# Bacterioferritin binder mutations, variant by variant

The target is bacterioferritin.

Target sequence: MKAKEGVLDILNNVLVSELTAVHQYLLHAALCKHWGYNRLHEHFSHLAQEEVSHSSGLIDHILYLGGAPEIDHLDEVAAGKKVSDLLEADLAFERDDADVLRDGIAHCTKVGDFTTRHRLEEMIVDTEEHIDWFETQLCTIKQVGLERYLAEQIHSEKP

Starting minibinder sequence: GRARRRRRALRFLIEILFRQLEFLPRLFARFFMRFNGDDDELDDESREMIADLLAEYVELWAELLKKTREELRAEARRARRRRR

Predicted structure:
Amino acid sequence: MKAKEGVLDILNNVLVSELTAVHQYLLHAALCKHWGYNRLHEHFSHLAQEEVSHSSGLIDHILYLGGAPEIDHLDEVAAGKKVSDLLEADLAFERDDADVLRDGIAHCTKVGDFTTRHRLEEMIVDTEEHIDWFETQLCTIKQVGLERYLAEQIHSEKP
Amino acid sequence: GRARRRRRALRFLIEILFRQLEFLPRLFARFFMRFNGDDDELDDESREMIADLLAEYVELWAELLKKTREELRAEARRARRRRR
Repeated sequence: MKAKEGVLDILNNVLVSELTAVHQYLLHAALCKHWGYNRLHEHFSHLAQEEVSHSSGLIDHILYLGGAPEIDHLDEVAAGKKVSDLLEADLAFERDDADVLRDGIAHCTKVGDFTTRHRLEEMIVDTEEHIDWFETQLCTIKQVGLERYLAEQIHSEKP
Repeated sequence: GRARRRRRALRFLIEILFRQLEFLPRLFARFFMRFNGDDDELDDESREMIADLLAEYVELWAELLKKTREELRAEARRARRRRR
């Protein structure tokens, strides 16, 4: 299968972002584990796993379109000194990713690549769920304070 | 076709695992600076954090590699049946 104009560039930009997310979420998982926030550690580990799955799907599709996956470069990984810094960095990352996905979906519609559009649409659903979760955490911190929020993050989720 | 694409995918997944693994020590050094002013050695806590980070990285990619290898084996079995 041959890619339409600009589609492989979009897919590789998204792939670089997803691979960057794997590293950023693993780093944030490790920081939270070190600080003793086991619930957050588990959530960040789950997010990293989702990004690995997204990366695999993108690699398969790039190869299907006759392209080459670009795996030599990562974007800047962000972190911080406390949990709220991590959540803010991650929210910004996910919002930027959503913008790239929206632009890619519009371009795929314009050039008539509907199988690529479908994959990007599945990914933006996950990205919007991540944004909702990060916004909820930051809103909760504003309402109850960082210390009370963190107290609930020490223990893993109960059945 | 599909078998060739799956073999190429496996190659890229292997390359990601090994090539991007080298970024983890740099990320750790950037964000987990545990050196004191008198000693450039990493403390035991920092070494434990590196080990945990590396283990999690390997586990995430290992599951994907296993799945891809199983798909390749299934494709090889289908190809043998078609030739008979």

Every structure described here, and every gain, loss or lack of change, is a computational estimate and not a laboratory measurement.

## Q20H/L53I

Both positions were on the binder's interface, Gln20 midway along its first helix and Leu53 on its second. Gln20 lay against the target's His23, hydrogen-bonded to it through its own backbone, and used its side chain to hydrogen-bond the backbone of the target's Ile71. Leu53 was buried against the target's Leu26, Leu27 and Ala30.

This variant was predicted to stabilize the complex, so both mutations were carried forward as the current lead. The new His20 kept the bond to the target's Ile71 backbone, made a side-chain hydrogen bond to His23, and rested against Leu19 and Leu74. Ile53 held the same three neighbors as Leu53. The wider reach of His20 may have helped, since an aromatic ring that can also hydrogen-bond suits a spot with both greasy and polar neighbors. Elsewhere, the binder's Phe35 gained contact with the target's Gly80 and a backbone hydrogen bond to Lys81. The two mutations were never separated.

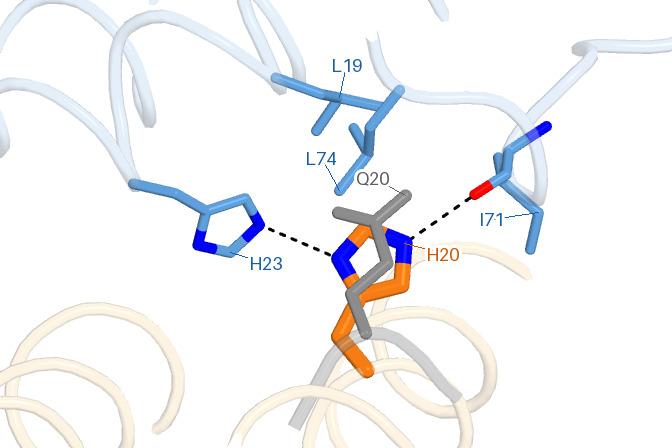
Close-up of Q20H, with the old side chain in gray, the new one in orange, and target residues Leu19, His23, Ile71 and Leu74 in blue. Dashes in these pictures mark polar contacts in a single prediction; the text goes by what most predictions agree on, which may be fewer bonds.

## E56H/W61E

These two mutations sat on the binder's second helix. In the current lead, Glu56 touched the target's Leu26 and hydrogen-bonded to Ser45, while Trp61 covered the target's Leu19 and Val52.

The pair was predicted to destabilize the complex, and the lead stayed as it was. His56 turned to the target's Ala30, Lys33 and His34, giving up Ser45. Glu61 touched only Leu26. The whole binder shifted, and its Phe23, Leu24 and Phe32 lost their contacts with the target's Leu74, His23 and Leu27. A likely contributor was the placing of a charged glutamate where a large aromatic had covered greasy residues, though the histidine may share the blame.

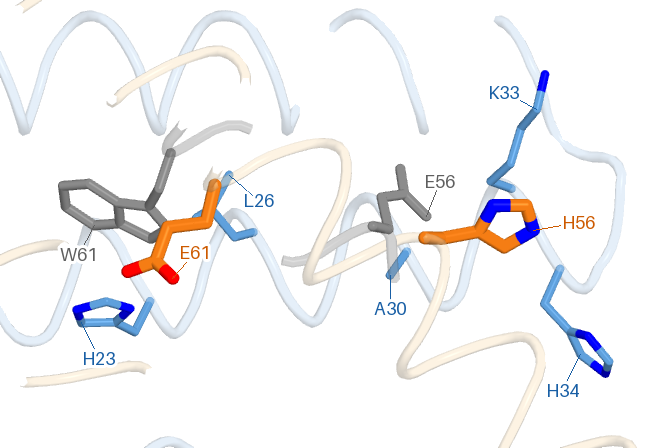
Close-up of E56H/W61E, with the old binder laid onto the new pose and target residues His23, Leu26, Ala30, Lys33 and His34 drawn.

## R19K/H20L

This variant changed two neighbors on the first helix. Arg19 formed a salt bridge with the target's Asp72. His20 had the contacts described above: hydrogen bonds to the target's His23 and to the backbone of Ile71, plus contact with Leu19 and Leu74.

The complex was predicted to be strongly destabilized, and the mutations were dropped. Lys19 kept the salt bridge to Asp72 and also touched Ile71. Leu20 still met the target's His23 and Leu74, but both hydrogen bonds were gone, and the binder's pose moved. Leucine's side chain cannot hydrogen-bond, so it probably left polar partners unsatisfied. Since the lysine kept its ionic partner, H20L looked the more suspect of the two, without proof from this variant alone.

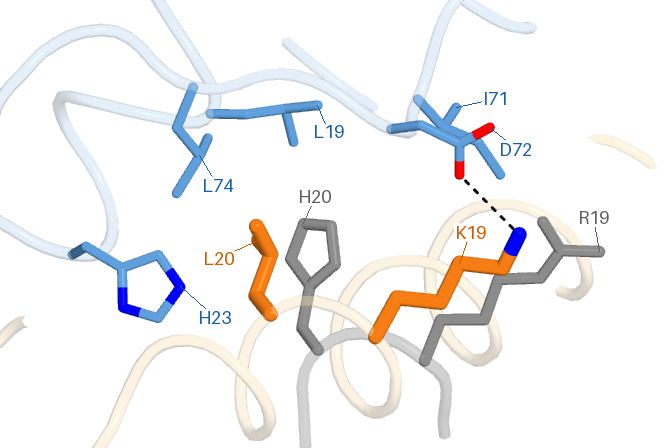
Close-up of H20L/R19K, with target residues Leu19, His23, Ile71, Asp72 and Leu74 drawn.

## R6L/F35T

Arg6, near the start of the first helix, came only loosely near the target's Asp60. Phe35, at the far end of that helix, lay on the target's Gly80 and Lys81 and made a backbone hydrogen bond to Lys81.

The predicted effect was neutral, and the lead was kept. Leu6 stayed just as loosely placed near Asp60, and Thr35 had no lasting contact with the target. Nearby, the binder's Leu27, Phe28 and Phe31 picked up contacts with the target's Leu27 and Val77, while Phe12 and Leu13 lost Ile59 and Ser56. Those gains may have made up for the lost phenylalanine, which would mean that the contacts of Phe35 were not essential.

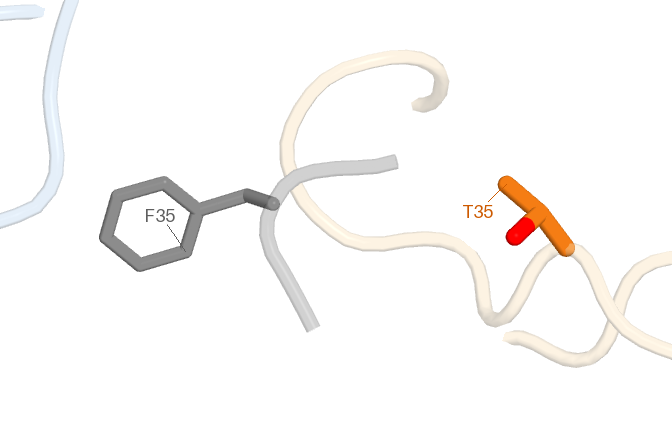
Close-up of F35T, with the old binder laid onto the new pose and no target residue close enough to be drawn.

## L24G/L64M

Leu24, on the first helix, rested against the target's His23. Leu64, on the second, touched the target's Val52 and Ser56.

This combination was predicted to strongly destabilize the complex, so neither mutation was kept. Gly24 made no lasting contact with the target. Met64 did find greasy company in the target's Val22, Leu26 and Val52, but the binder as a whole shifted, and its Phe12, Phe23 and Phe32 each lost a contact. Glycine has no side chain to fill the space beside His23, which is the likelier source of trouble, although L64M was not tested alone.

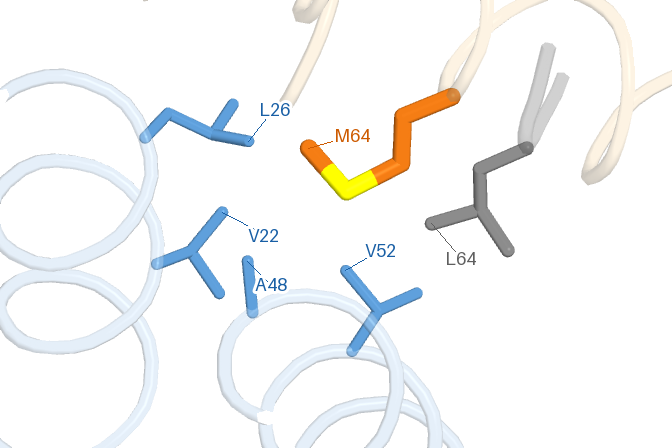
Close-up of L64M, with the old binder laid onto the new pose and target residues Val22, Leu26, Ala48 and Val52 drawn.

## R5L/L24R

Here position 24 changed again, this time to arginine, alongside Arg5 near the start of the first helix. Arg5 formed a salt bridge with the target's Asp60 and lay along Leu63 and Tyr64. Leu24 still sat against the target's His23.

The pair was predicted to strongly destabilize the complex and was rejected. Leu5 kept Leu63 and Tyr64 but lost the ionic contact. The binder's Arg2 took over the salt bridge to Asp60, at the price of sitting close to the target's Arg119, which has the same charge. Arg24 had no lasting contact, and the pose shifted. A long, charged side chain is probably a poor replacement for the compact, greasy one at position 24, but the loss of Arg5 may have added to the damage.

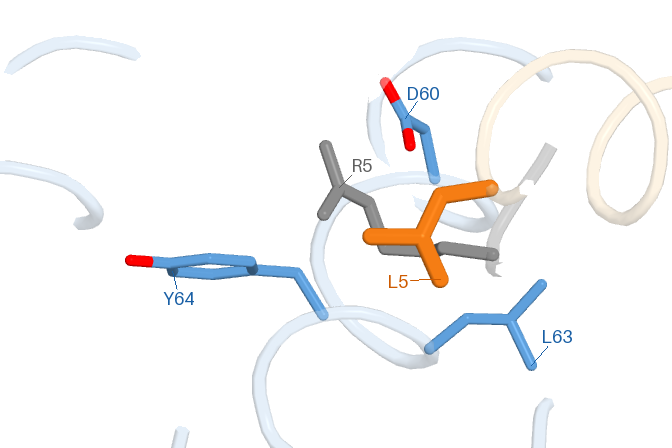
Close-up of R5L, with target residues Asp60, Leu63 and Tyr64 drawn.

## R19M/F32Y

Arg19 was again the salt-bridge partner of the target's Asp72. Phe32, near the end of the first helix, lay against the target's Leu27.

The variant was predicted to destabilize the complex, and the lead did not change. Met19 touched the target's Ile71 and Asp72, but an uncharged side chain cannot form a salt bridge, which plausibly cost something here. Tyr32 left Leu27 and came only loosely near the target's His34. Further off, the binder's Ile53 lost Leu26 and Leu27, and Phe35 lost its backbone bond to Lys81. Either mutation could have been responsible.

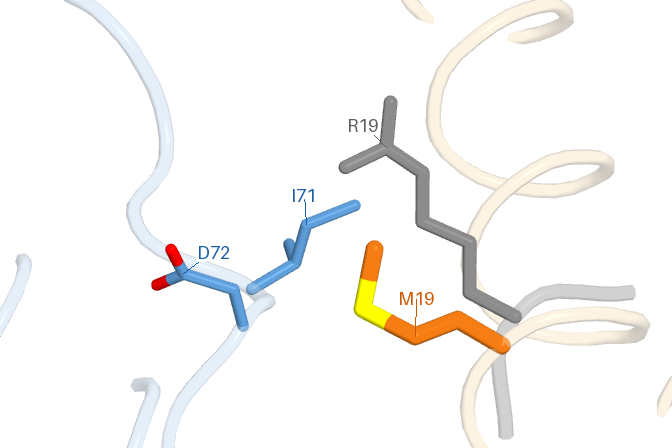
Close-up of R19M, with target residues Ile71 and Asp72 drawn.

## R5K/R19K

Both mutations swapped one positive side chain for another. Arg5 paired with the target's Asp60 and touched Leu63 and Tyr64, and Arg19 paired with Asp72.

This variant was predicted to destabilize the complex and was not carried forward. Lys19 held its salt bridge to Asp72. Lys5 kept only Tyr64, losing both Leu63 and the pairing with Asp60, although the binder's Arg6 moved into contact with Asp60. Lysine is positive like arginine but has a smaller, differently shaped end group, which may explain why it did not cover the same ground at position 5.

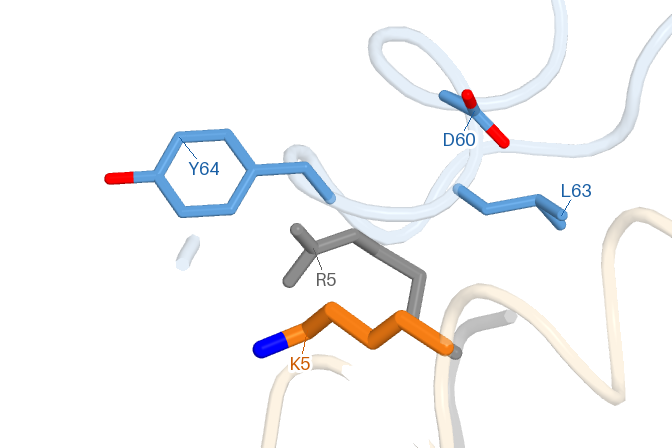
Close-up of R5K, with target residues Asp60, Leu63 and Tyr64 drawn.

## R19K/E45A

R19K appeared once more, now with a mutation at the start of the second helix, where Glu45 rested against the target's His34.

The predicted effect was neutral, and the lead was retained. Lys19 again kept both its contact and its salt bridge with Asp72, while Ala45 was left only loosely near His34. The simplest reading is that a positive charge was what mattered at position 19 and that Glu45 contributed little. It also makes R19K an unlikely main cause of the losses in the two earlier variants that contained it, and so points toward H20L and R5K.

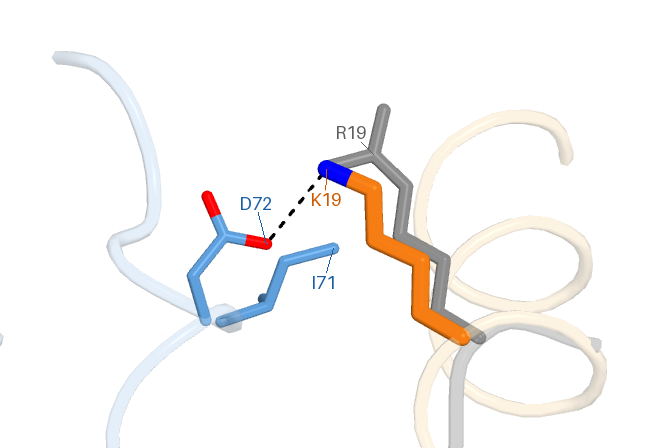
Close-up of R19K, with target residues Ile71 and Asp72 drawn.

## L24T/F35E

Leu24 sat against the target's His23, and Phe35 covered Gly80 and Lys81 with its backbone bonded to the latter.

The pair was predicted to destabilize the complex and was set aside. Thr24 stayed on His23 and even gained a hydrogen bond to it. Glu35 hovered near Lys81 without a firm contact, despite the opposite charge. Meanwhile, the binder's His20 lost its hydrogen bond to the target's His23 and its contact with Leu74. Threonine is smaller and more polar than leucine, so it may have filled position 24 less well, but the contacts do not settle which mutation did more harm.

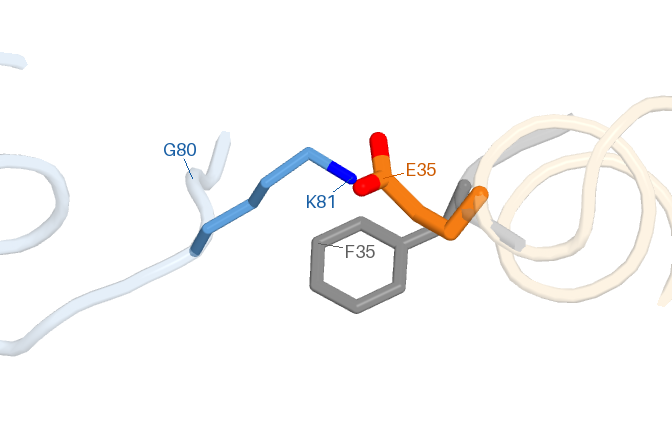
Close-up of F35E, with target residues Gly80 and Lys81 drawn.

## I16T/F35L

Ile16, on the first helix, bridged the target's Leu19 and Ile71. Phe35 was in its usual place over Gly80 and Lys81.

This variant was predicted to destabilize the complex, leaving the lead in place. Thr16 touched Ile71 but no longer Leu19. Leu35 kept Lys81 but lost Gly80 and the backbone hydrogen bond. Threonine's polar group was probably a poor match for two greasy target residues, though F35L could also have played a part.

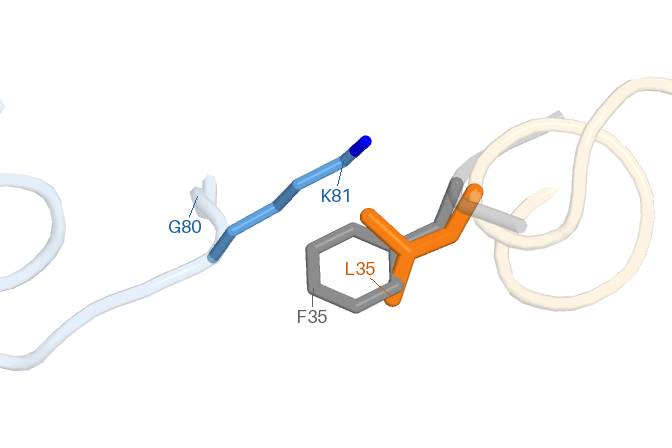
Close-up of F35L, with target residues Gly80 and Lys81 drawn.

## F35H/M49T

Met49, on the second helix, spanned the target's Leu31 and His34. Phe35 had the same contacts as before.

The complex was predicted to be strongly destabilized, and both mutations were discarded. His35 made no lasting contact. Thr49 touched only the target's Ala30, losing both of methionine's partners, and the binder's His20 and Ile53 lost contacts with His23 and Leu26. Because F35T had also emptied position 35 within a neutral variant, M49T was the stronger suspect: threonine is shorter than methionine and probably could not span the same surface.

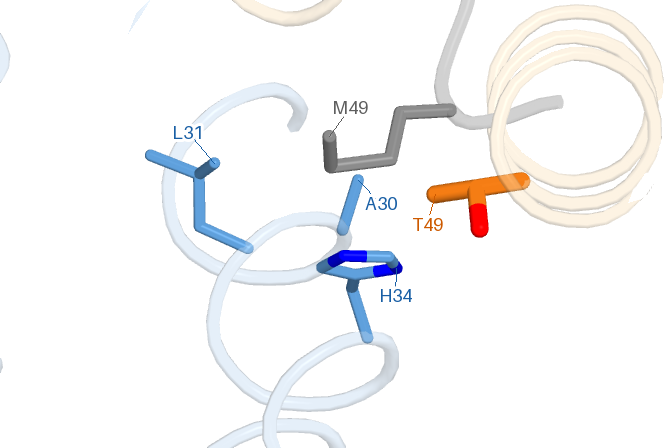
Close-up of M49T, with target residues Ala30, Leu31 and His34 drawn.

## F32V/E56Q

Phe32 lay on the target's Leu27, and Glu56 touched Leu26 while hydrogen-bonding to Ser45.

Together these mutations were predicted to destabilize the complex, so the lead stood. Gln56 reproduced both of glutamate's contacts. Val32 was only loosely near the target's Leu27 and Leu31, and the binder's Phe35 came away from Gly80 and Lys81. Valine is much smaller than phenylalanine, which makes F32V the likelier problem, but the lost negative charge at position 56 cannot be ruled out.

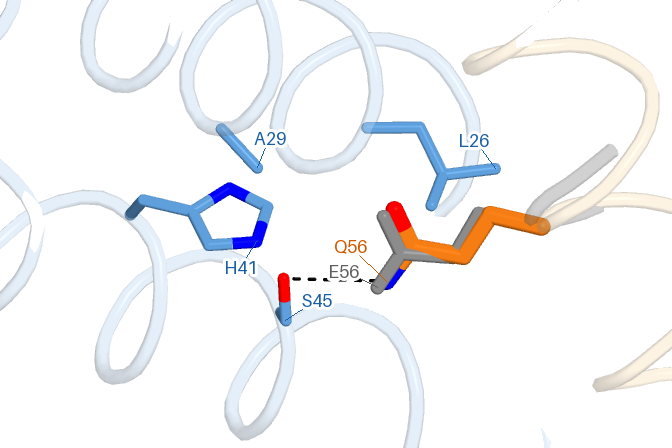
Close-up of E56Q, with target residues Leu26, Ala29, His41 and Ser45 drawn.

## D52L/I53V

These neighbors sat on the second helix. Asp52 formed a salt bridge with the target's Lys33, and Ile53 was buried among Leu26, Leu27 and Ala30.

The variant was predicted to destabilize the complex and was not kept. Leu52 lingered near Ala30 and Lys33 without a firm contact, and Val53 held on to Leu26 alone. Leucine has no charge to offer Lys33, and that loss probably mattered, while the smaller valine may have added to it.

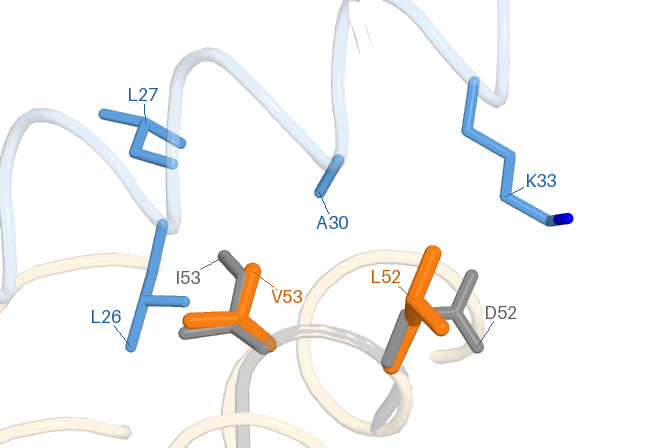
Close-up of I53V/D52L, with target residues Leu26, Leu27, Ala30 and Lys33 drawn.

## L13Q/Y57V

Leu13, on the first helix, touched the target's Ser56. Tyr57, on the second, lay across His23 and Leu26.

This pair was predicted to destabilize the complex and was turned down. Gln13 was only loosely near Ser56, and Val57 kept His23 but lost Leu26. The salt bridge from the binder's Arg5 to the target's Asp60 also disappeared. Valine is smaller than tyrosine and lacks its ring, so it probably covered less of the target, but L13Q was not tested separately.

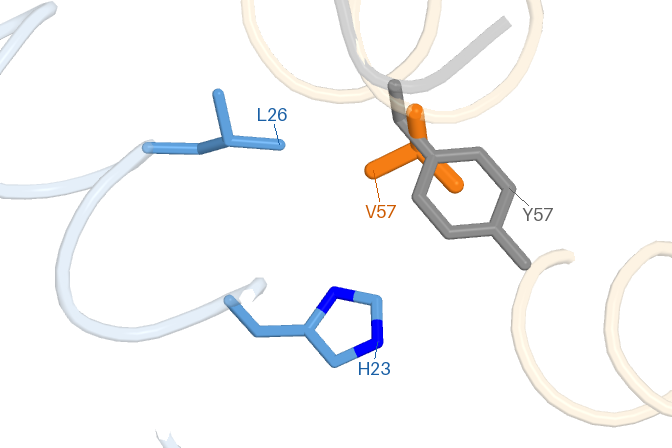
Close-up of Y57V, with target residues His23 and Leu26 drawn.

## F31I/W61Y

Phe31, toward the end of the first helix, touched the target's Leu27 and Ala79. Trp61, on the second, covered Leu19 and Val52.

The variant was predicted to stabilize the complex and became the current lead, now carrying Q20H, L53I, F31I and W61Y. Ile31 kept Leu27 and exchanged Ala79 for Val77. Tyr61 kept Val52 but not Leu19. The binder's Phe28 gained the target's Leu27, and Phe35 gained Ala79 while losing its backbone bond to Lys81. Ile31 is greasy like its new neighbors, which fits, but the contacts do not fully explain the gain or show which mutation produced it.

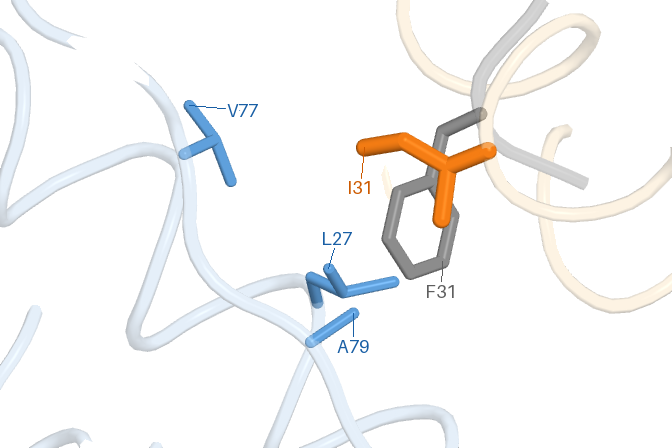
Close-up of F31I, with target residues Leu27, Val77 and Ala79 drawn.

## A9K/I16V

Ala9, on the first helix, was only loosely near the target's Ile59, Asp60 and Leu63. Ile16 touched Leu19 and Ile71.

The predicted effect on the new lead was neutral, and neither mutation was adopted. Lys9 gained a hydrogen bond to the target's Ser56 and contact with Asp60. Val16 kept Ile71 but lost Leu19, and the binder's Phe12 gave up Ile59 and Ile71. The new polar contacts may simply have offset the greasy ones that were lost.

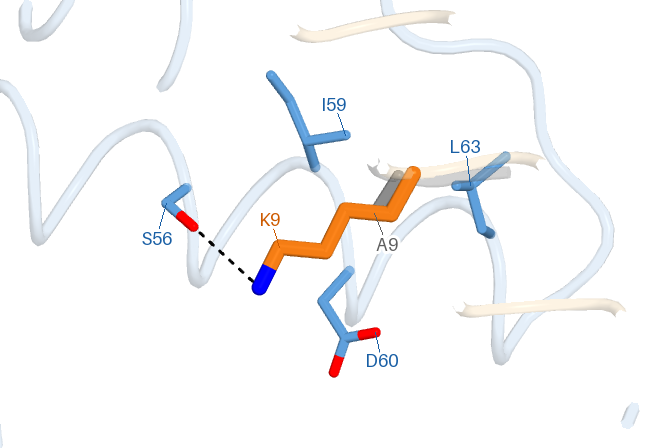
Close-up of A9K, with target residues Ser56, Ile59, Asp60 and Leu63 drawn.

## F12Y/Y57F

Phe12, on the first helix, nestled among the target's Ile59, Leu63, Pro69 and Ile71. Tyr57 lay over His23 and Leu26.

Again the predicted effect was neutral, and the lead was unchanged. Tyr12 and Phe57 each kept every contact of the residue they replaced, with only small losses at the binder's Leu13 and Ile16. Both swaps preserved an aromatic ring of similar size, which probably explains why so little changed.

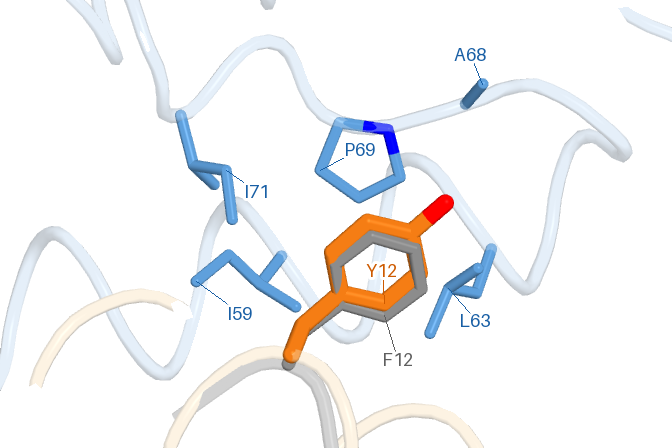
Close-up of F12Y, with target residues Ile59, Leu63, Ala68, Pro69 and Ile71 drawn.

## The best design and what this target wants

The best design overall was the starting binder with Q20H, L53I, F31I and W61Y, and it was predicted to be far more stable in complex than the start.

Final sequence: GRARRRRRALRFLIEILFRHLEFLPRLFARIFMRFNGDDDELDDESREMIADILAEYVELYAELLKKTREELRAEARRARRRRR

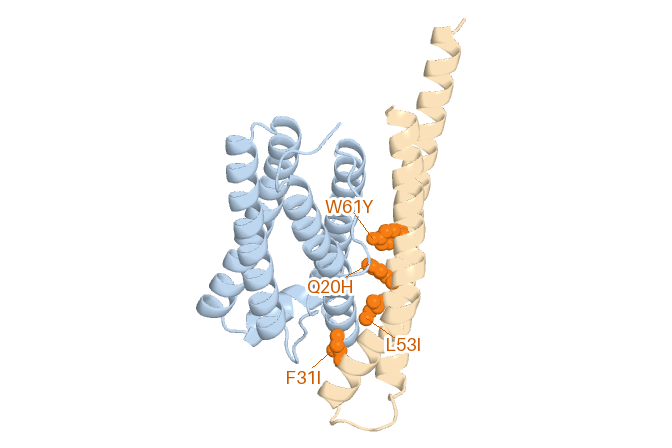
The whole final complex, with the target in pale blue, the binder in pale orange, and the side chains that differ from the start as orange spheres.

On the first helix, the predictions favored a greasy stripe flanked by positive charge. Position 12 wanted an aromatic, and phenylalanine and tyrosine served equally well. Position 16 seemed to want a greasy branched residue, since valine was tolerated and threonine was not, each with a partner mutation. Position 24 looked best as leucine: glycine, arginine and threonine all appeared in losing variants. Phenylalanine was the safest choice at position 32. Position 20 favored histidine, which could hydrogen-bond to the target's His23 and the backbone of Ile71, and leucine there was a poor bet.

For charge, the predictions favored arginine at position 5, facing the target's Asp60, and either arginine or lysine at position 19, facing Asp72. On the second helix, Asp52 answered the target's Lys33, and losing it went with a worse prediction.

The rest of the second helix called for methionine at position 49, isoleucine at 53, and an aromatic at 57. Position 61 accepted tyrosine, while glutamate there came with a loss. Positions 45 and 35 looked more forgiving, although several replacements for Phe35 sat in losing variants.

What the predictions advised against was putting charge or small polar groups on the greasy stripe, shrinking the side chains that cover it, and removing the charges that face Asp60, Asp72 and Lys33. Most mutations were tried in pairs, so these preferences are best read as strong hints, to be checked one mutation at a time.